# Tuning a helical minibinder against PhoB

PhoB is the bacterial transcriptional regulator of the phosphate regulon. The site considered here is a largely helical surface, with loops along its edges.

Target sequence: MLKKVFICEDEPAIAKLIKLRLNADGFKDITIFDNGEKLCEHIKGEKPDLLLLDVMIPGIDGMTILKTLKGDDSSKHVKVIMLTALSKEADIVKCLDMGADDYITKPFSPAELSSRVKKILR

Starting binder, 85 residues: GPMTEQEQLLDIAFEAFRDFIKRLDEKEERMAEAGASEEEIRRFRRESRRKMNRQAEVLERFYYDGMSEDELERFVEGLERDARQ

Predicted structure:
């Protein structure tokens, strides 16, 4: 698949796990960021088709990144799936109200990860 | 199409590793709630990351090379040992 995917997740094991599953699904163009500031700097010059974005990351937090990307004409087209430990309805509504295209709560199954990524990148 | 045997084994390994990560995170949370010092929590975090990285490399090889049922069983047993310390 020719889709470009960014993963912003500071736990290397989780980032690797996501990458491995998506690689097995055929998504080969994957870049991992462990810090929100690094992501934001990189995305000025290169936009992905999909960003998997953890809410809790060092530097600029995930909700702030989501708001910034969706509020800017140059990046509001980027699809964003939030990775969140926040499972309460109010927290999920907040992500969607800020423009997230979908969310995945942790812990997530490989089938859920695969299904939501494939759906959004259809 | 239906999942292959390899895809099924790898998804089981995925879930086992995810659960392993969750157990280490829960242990850290319990340490913080019990009043562990910042130094103790940092040490546990470093040890946990080392274990996670090692097991992630094992899992990565299985994604490239394939996985047998015996290898899955050994992988899960290794996760259990690392989770117990």
């Amino acid at each position: 698949m020719l889709k470009k995917v960014f993963i912003c997740e500071d736990e290397p094991a989780i980032a690797k796990l996501i990458k491995l599953r998506l690689n097995a699904d055929g998504f080969k163009d994957i870049t991992i960021f462990d810090n929100g500031e690094k992501l934001c700097e990189h995305i000025k010059g290169e936009k992905p088709d999909l960003l998997l974005l953890d809410v809790m990351i060092p530097g600029i937090d995930g909700m702030t990144i989501l708001k910034t990307l969706k509020g800017d004409d140059s990046s509001k087209h980027v699809k964003v799936i939030m990775l969140t430990a926040l499972s309460k309805e109010a927290d999920i509504v907040k992500c969607l109200d800020m423009g997230a295209d979908d969310y995945i709560t942790k812990p997530f199954s490989p089938a859920e990860l695969s299904s939501r990524v494939k759906k959004i990148l259809r | 199409g239906p999942m292959t045997e390899q895809e099924q084994l790898l998804d089981i390994a995925f879930e086992a590793f995810r659960d392993f990560i969750k157990r280490l995170d829960e242990k850290e949370e319990r340490m913080a709630e019990a009043g562990a010092s910042e130094e103790e929590i940092r040490r546990f975090r470093r040890e946990s990351r080392r274990k996670m990285n090692r097991q992630a490399e094992v899992l990565e090889r299985f994604y490239y090379d394939g996985m047998s049922e015996d290898e899955l069983e050994r992988f899960v047993e290794g996760l259990e040992r690392d989770a117990r310390q």

No experiment was involved: every structure and every effect on binding was computed.

The site has a nonpolar middle (A13, L17, L20, A24, F108 and P110) bordered by charged E11, K16 and R21. On the binder's first helix, F14 lay against target L17, R21, F108 and P110, while D11 formed a salt bridge with R21. On its second helix, R49 paired with target E11, E60 paired with K16, and Y63 rested on L20 and A24.

Each variant carried one replacement and was compared with the reference, meaning the best design up to that point. The starting binder was the first reference.

## The nonpolar middle of the site

In the F14Y variant, predicted recognition of the target was far poorer than in the reference. The tyrosine still met target L17, R21 and P110 but lost F108. Tyrosine adds only a hydroxyl to phenylalanine, but burying that group is costly without a hydrogen-bond partner, which may explain the result. F14 was kept.

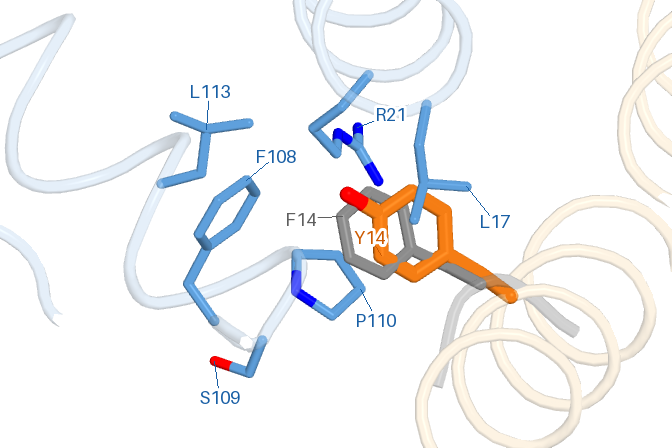
F14Y near target L17, R21, F108 and P110, with the old side chain gray, the new one orange and the target's residues blue. Here and below, any dashes link polar atoms that lie close in one sampled model; only those that persist from model to model count as bonds in the text.

Y63M gave a binder that was likely much looser than the reference. Methionine on the second helix kept the tyrosine's contacts with target L20 and A24 and added N23, while binder F14 lost F108 and binder F17 lost A13. A flexible chain may support this edge less well than a flat ring, even when it reaches similar neighbors.

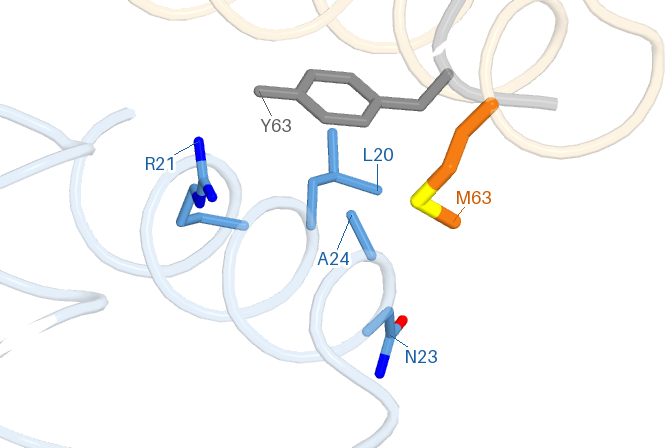
Y63M beside target L20, R21, N23 and A24.

What M52I did to predicted binding was reduce it sharply. Binder M52 had rested on target A13, but the isoleucine lay against A24 in a different binding pose. Isoleucine branches close to the backbone and perhaps could not reproduce the fit of the longer, unbranched methionine.

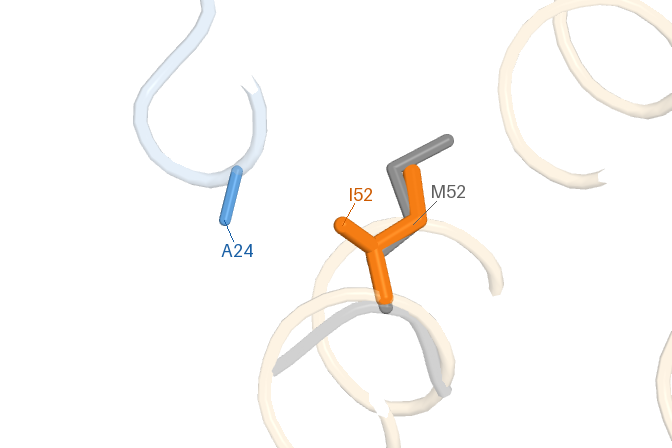
M52I near target A24, with the old binder laid onto the new pose.

Variant Y63R behaved in the model as a badly compromised binder. No reliable pose emerged, so the arginine's contacts could not be assigned. The replacement put a positive charge where a ring had covered target L20 and A24. With the methionine result, this suggested a preference for the aromatic side chain.

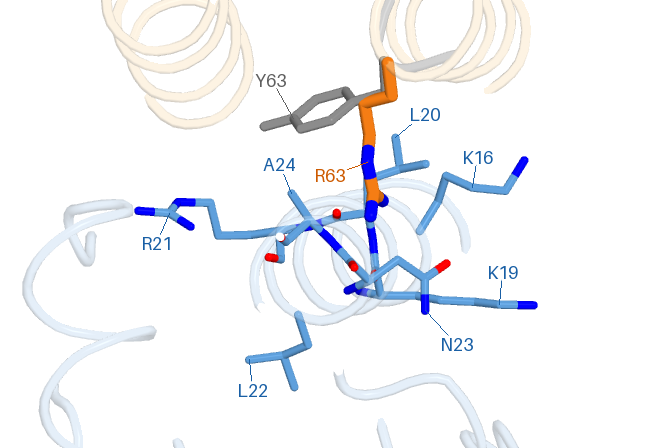
Y63R laid onto the earlier design's pose, near target L20, R21, N23 and A24.

## Around target K16, P110 and A13

When E60G was applied to the binder, computed binding fell steeply. The glutamate on the second helix had packed against target K16 and L20 and formed a salt bridge with K16, whereas glycine only grazed L17 and L20. The pose shifted, and although binder E57 picked up a bridge to K16, the one between binder D11 and target R21 was lost. Removing a side chain can thus disturb distant contacts.

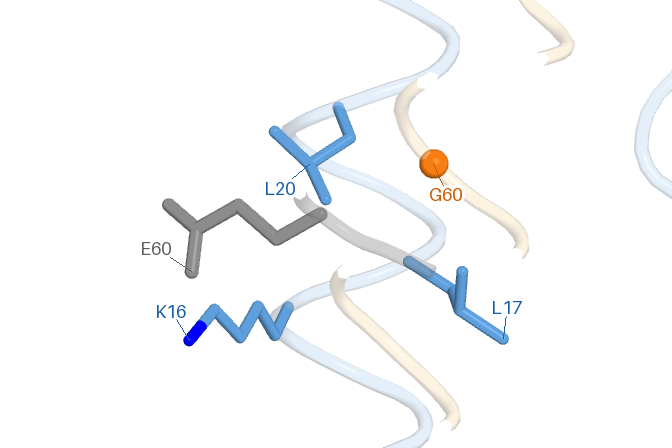
E60G beside target K16, L17 and L20.

Making E15R on the first helix sent predicted binding far down. The glutamate had leaned on target P110, and with arginine the complex could not be placed with confidence. E15 had no salt bridge to lose, so the contacts do not clearly explain the cost of reversing its charge.

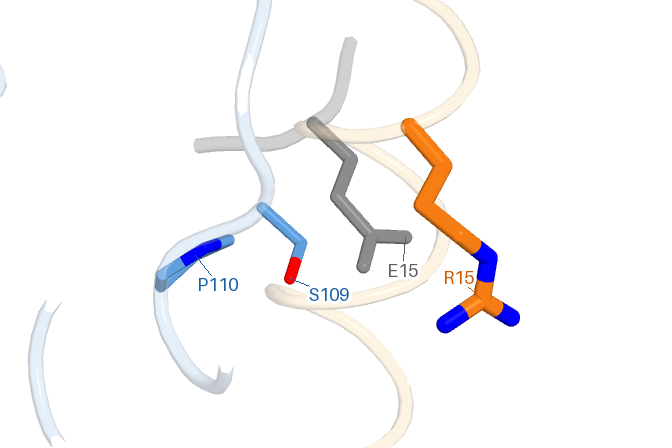
E15R near target S109 and P110.

In the I21V variant, modelled recognition was much weaker than in the reference. Binder I21 had touched target A13 from the first helix, and the valine variant yielded no dependable pose. Valine is just one carbon smaller, and that reach may have mattered for meeting A13 or for holding the binder's helices together.

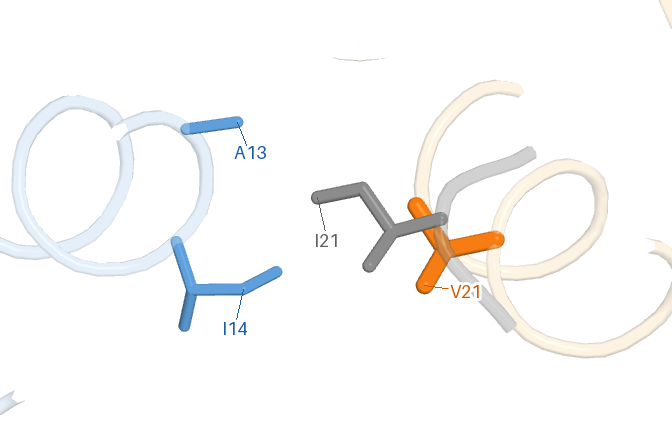
I21V near target A13 and I14.

E60L left the binder likely far looser, and its placement was uncertain. Leucine could in principle cover target L20, but it cannot pair with K16. The glycine and leucine results both fit the idea that position 60 needs its negative charge.

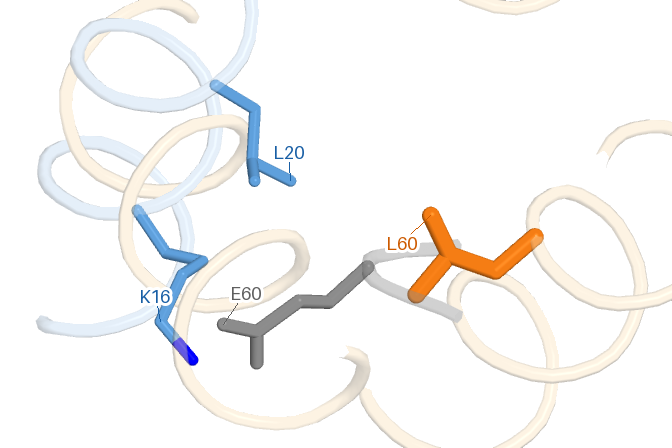
E60L laid onto the earlier design's pose, beside target K16 and L20.

## Facing target L17, L20 and R21

The computed effect of L59D was a large loss of binding. Binder L59, on the second helix, had only brushed target L17 and L20, and the aspartate variant had no trustworthy pose. A charge is hard to accommodate beside leucines, and aspartate also favors helices less than leucine does.

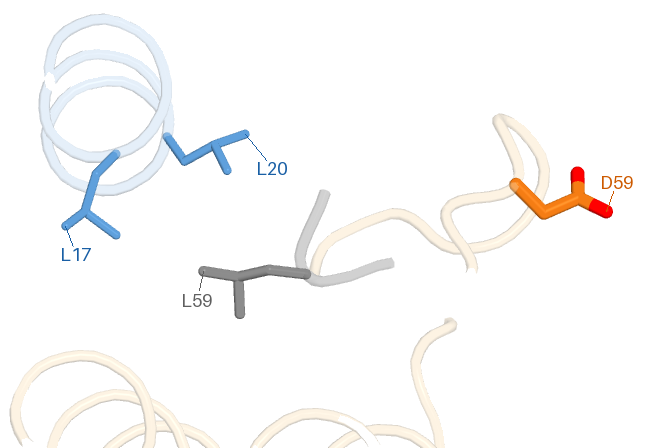
L59D laid onto the earlier design's pose, near target L17 and L20.

Variant F14W was modelled as a severely weakened binder. No convincing arrangement replaced the one in which phenylalanine sat among target L17, R21, F108 and P110. Tryptophan and tyrosine are both larger and both carry a polar group, so this spot seemed to prefer a plain phenyl ring.

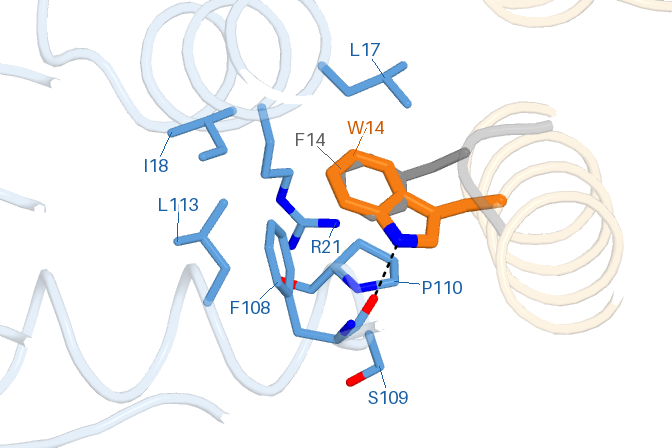
F14W among target L17, R21, F108 and P110.

With D11M applied to the first helix, predicted binding went up. The aspartate had bridged to target R21 and touched P110, while methionine simply packed against R21. Binder F14 gained L20 and gave up F108, and binder R18 gained S109 and P110. Arginine has a nonpolar stem, and covering it, along with this repacking, may have been worth more than an exposed salt bridge. D11M became the reference.

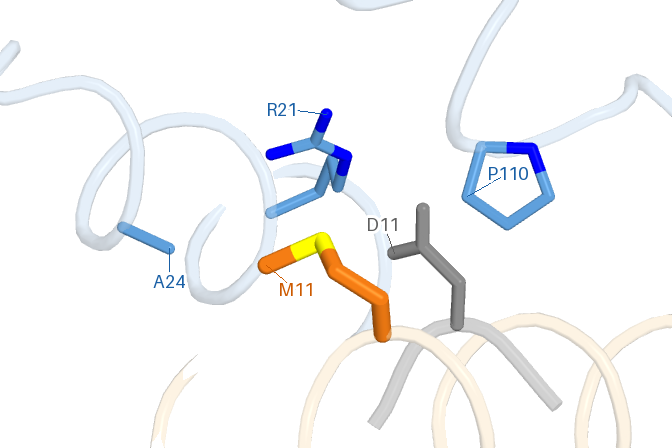
D11M near target R21, A24 and P110.

## Along the binder's second helix

Making M52H in the new reference lowered expected binding greatly. M52 now lay against target E11, and the histidine variant gave no reliable pose. Like isoleucine, histidine is less flexible than methionine, so a slender, adaptable chain may be what this position needs.

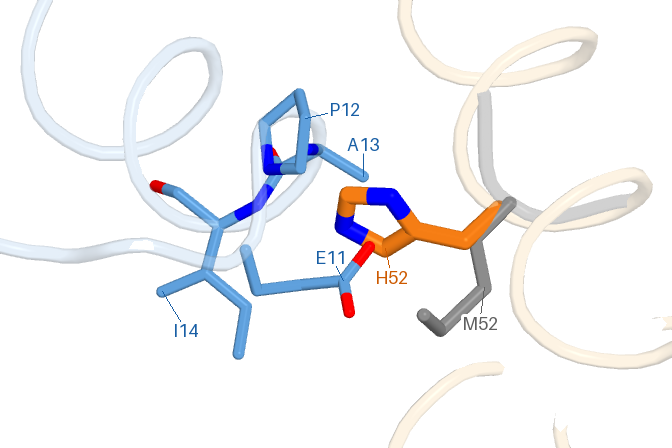
M52H laid onto the earlier design's pose, near target E11, P12, A13 and I14.

In the Y63P variant, computed recognition was far below that of the reference, and the pose was unresolved. In the reference, Y63 covered target L20, N23 and A24 and formed a hydrogen bond with K28. Proline offers neither the aromatic face nor the hydroxyl, and it probably distorted the helix too.

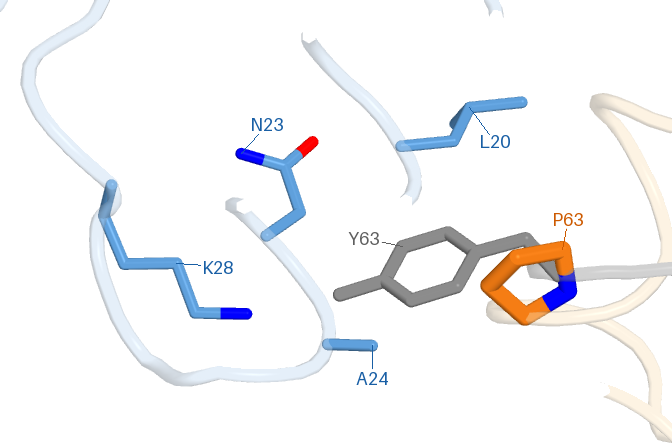
Y63P laid onto the earlier design's pose, near target L20, N23, A24 and K28.

L59M produced a likely much looser binder. L59 had by now settled against target L20, but the methionine variant could not be positioned confidently. Since a nonpolar replacement fared badly, as aspartate had, leucine's shape probably mattered as well as its hydrophobicity.

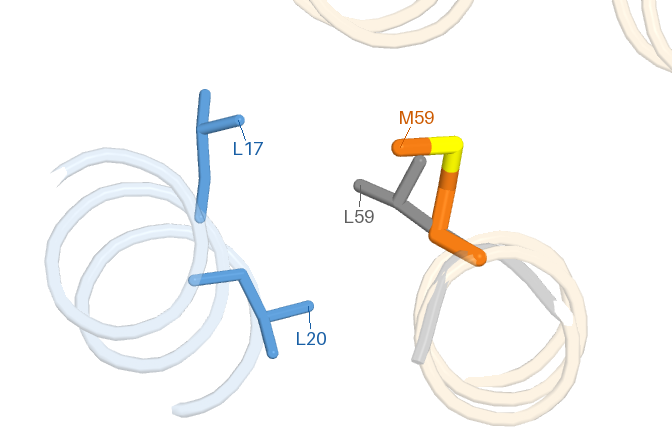
L59M laid onto the earlier design's pose, near target L17 and L20.

What N53D did to modelled binding was cut it heavily. Binder N53 had only skimmed target E11, P12 and A13, yet the variant had no credible pose. Aspartate is about the same size, but it lacks the amide's hydrogen-bond donor and might be repelled by target E11.

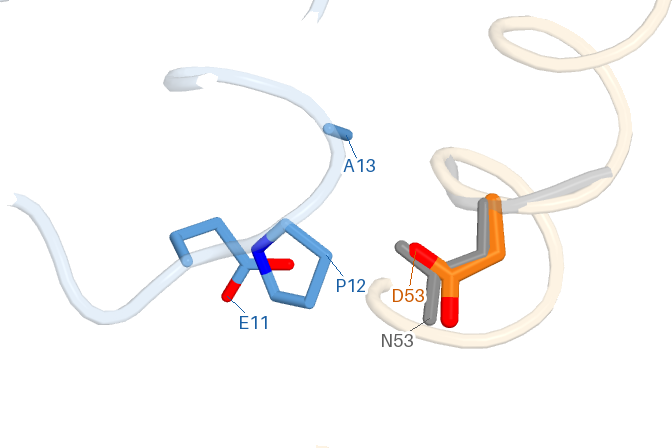
N53D laid onto the earlier design's pose, near target E11, P12 and A13.

## Along the binder's first helix

Variant R18G behaved as an improved binder in the prediction. The arginine had packed on target F108, S109 and P110 and donated a hydrogen bond to the F108 backbone, while glycine made only glancing contact with L17, F108 and P110. Those lost contacts do not explain a gain, although removing a long side chain may have let the helix sit more comfortably against the loop. R18G joined D11M in the reference.

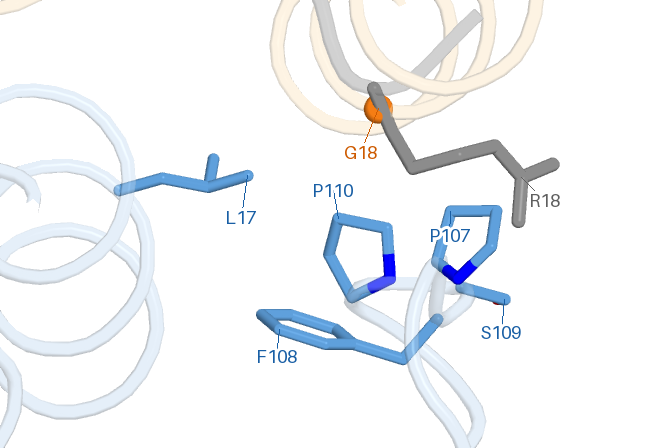
R18G near target L17, P107, F108, S109 and P110.

When G18K was applied, predicted binding dropped far below that of the reference. Glycine had left this spot nearly empty, and with lysine no dependable pose was found. Both arginine and lysine fared worse than glycine, suggesting that a long, positive side chain is a burden here. G18 was kept.

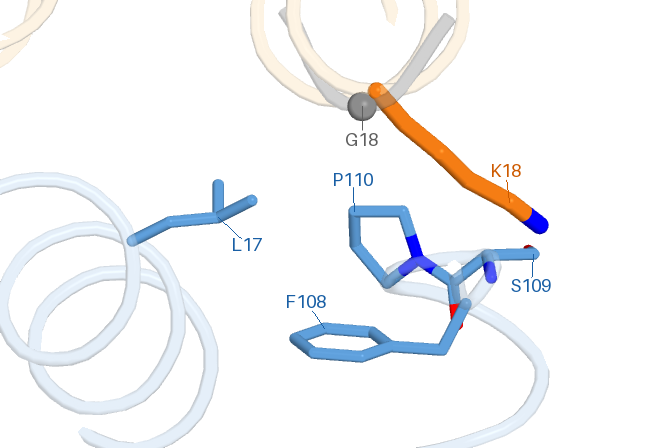
G18K laid onto the earlier design's pose, near target L17, F108, S109 and P110.

Making L10Y brought expected binding down sharply. Binder L10 had hardly reached target A24, and the tyrosine variant's placement was uncertain. So faint a contact explains little, though the larger ring may have crowded the interface or the binder's own core.

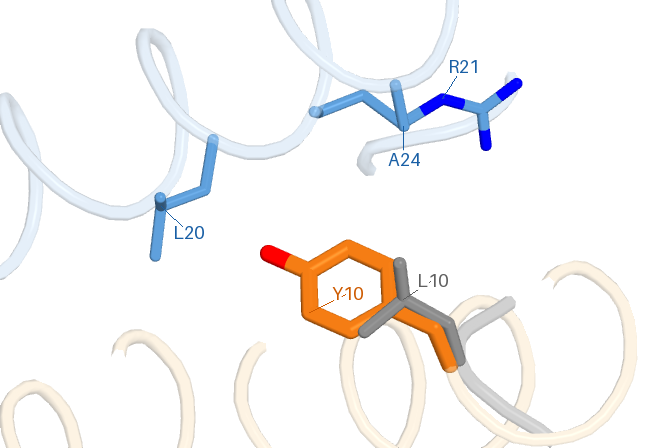
L10Y laid onto the earlier design's pose, near target L20, R21 and A24.

## The resulting interface

The best design overall was D11M/R18G. It had a confidently modelled interface and was predicted to bind far better than the starting design.

Final binder: GPMTEQEQLLMIAFEAFGDFIKRLDEKEERMAEAGASEEEIRRFRRESRRKMNRQAEVLERFYYDGMSEDELERFVEGLERDARQ

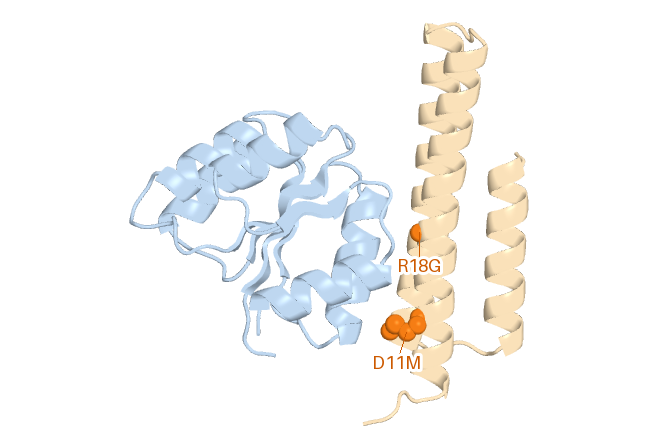
The whole final complex, with the target pale blue, the binder pale orange and the side chains that differ from the start as orange spheres.

The predictions favored a binder that covers the target's nonpolar middle with closely fitted side chains. Binder position 14 called for phenylalanine, which finally lay against target L17, L20, R21, A24 and P110. Leucine was preferred at 59 against L20, and tyrosine at 63, with its ring on L20, N23 and A24 and a hydrogen bond to K28. Methionine suited position 11 against R21 and position 52 against E11, and isoleucine outperformed valine at 21.

Around that middle, the models favored glutamate at binder position 60, paired with target K16. Binder E57 also bridged to K16 and R49 to E11, though neither was varied. Binder E15 formed hydrogen bonds with S109 and the A111 backbone, and neutral N53 formed one with the A13 backbone. At position 18, facing the F108 loop, glycine was the best residue tried.

The predictions argued against larger rings at 10 and 14, positive side chains at 15 and 18, negative ones at 53 and 59, stiffer ones at 52, and loss of the acid at 60 or the tyrosine at 63. In these models, a well-fitted surface appeared to matter more than keeping every salt bridge or hydrogen bond.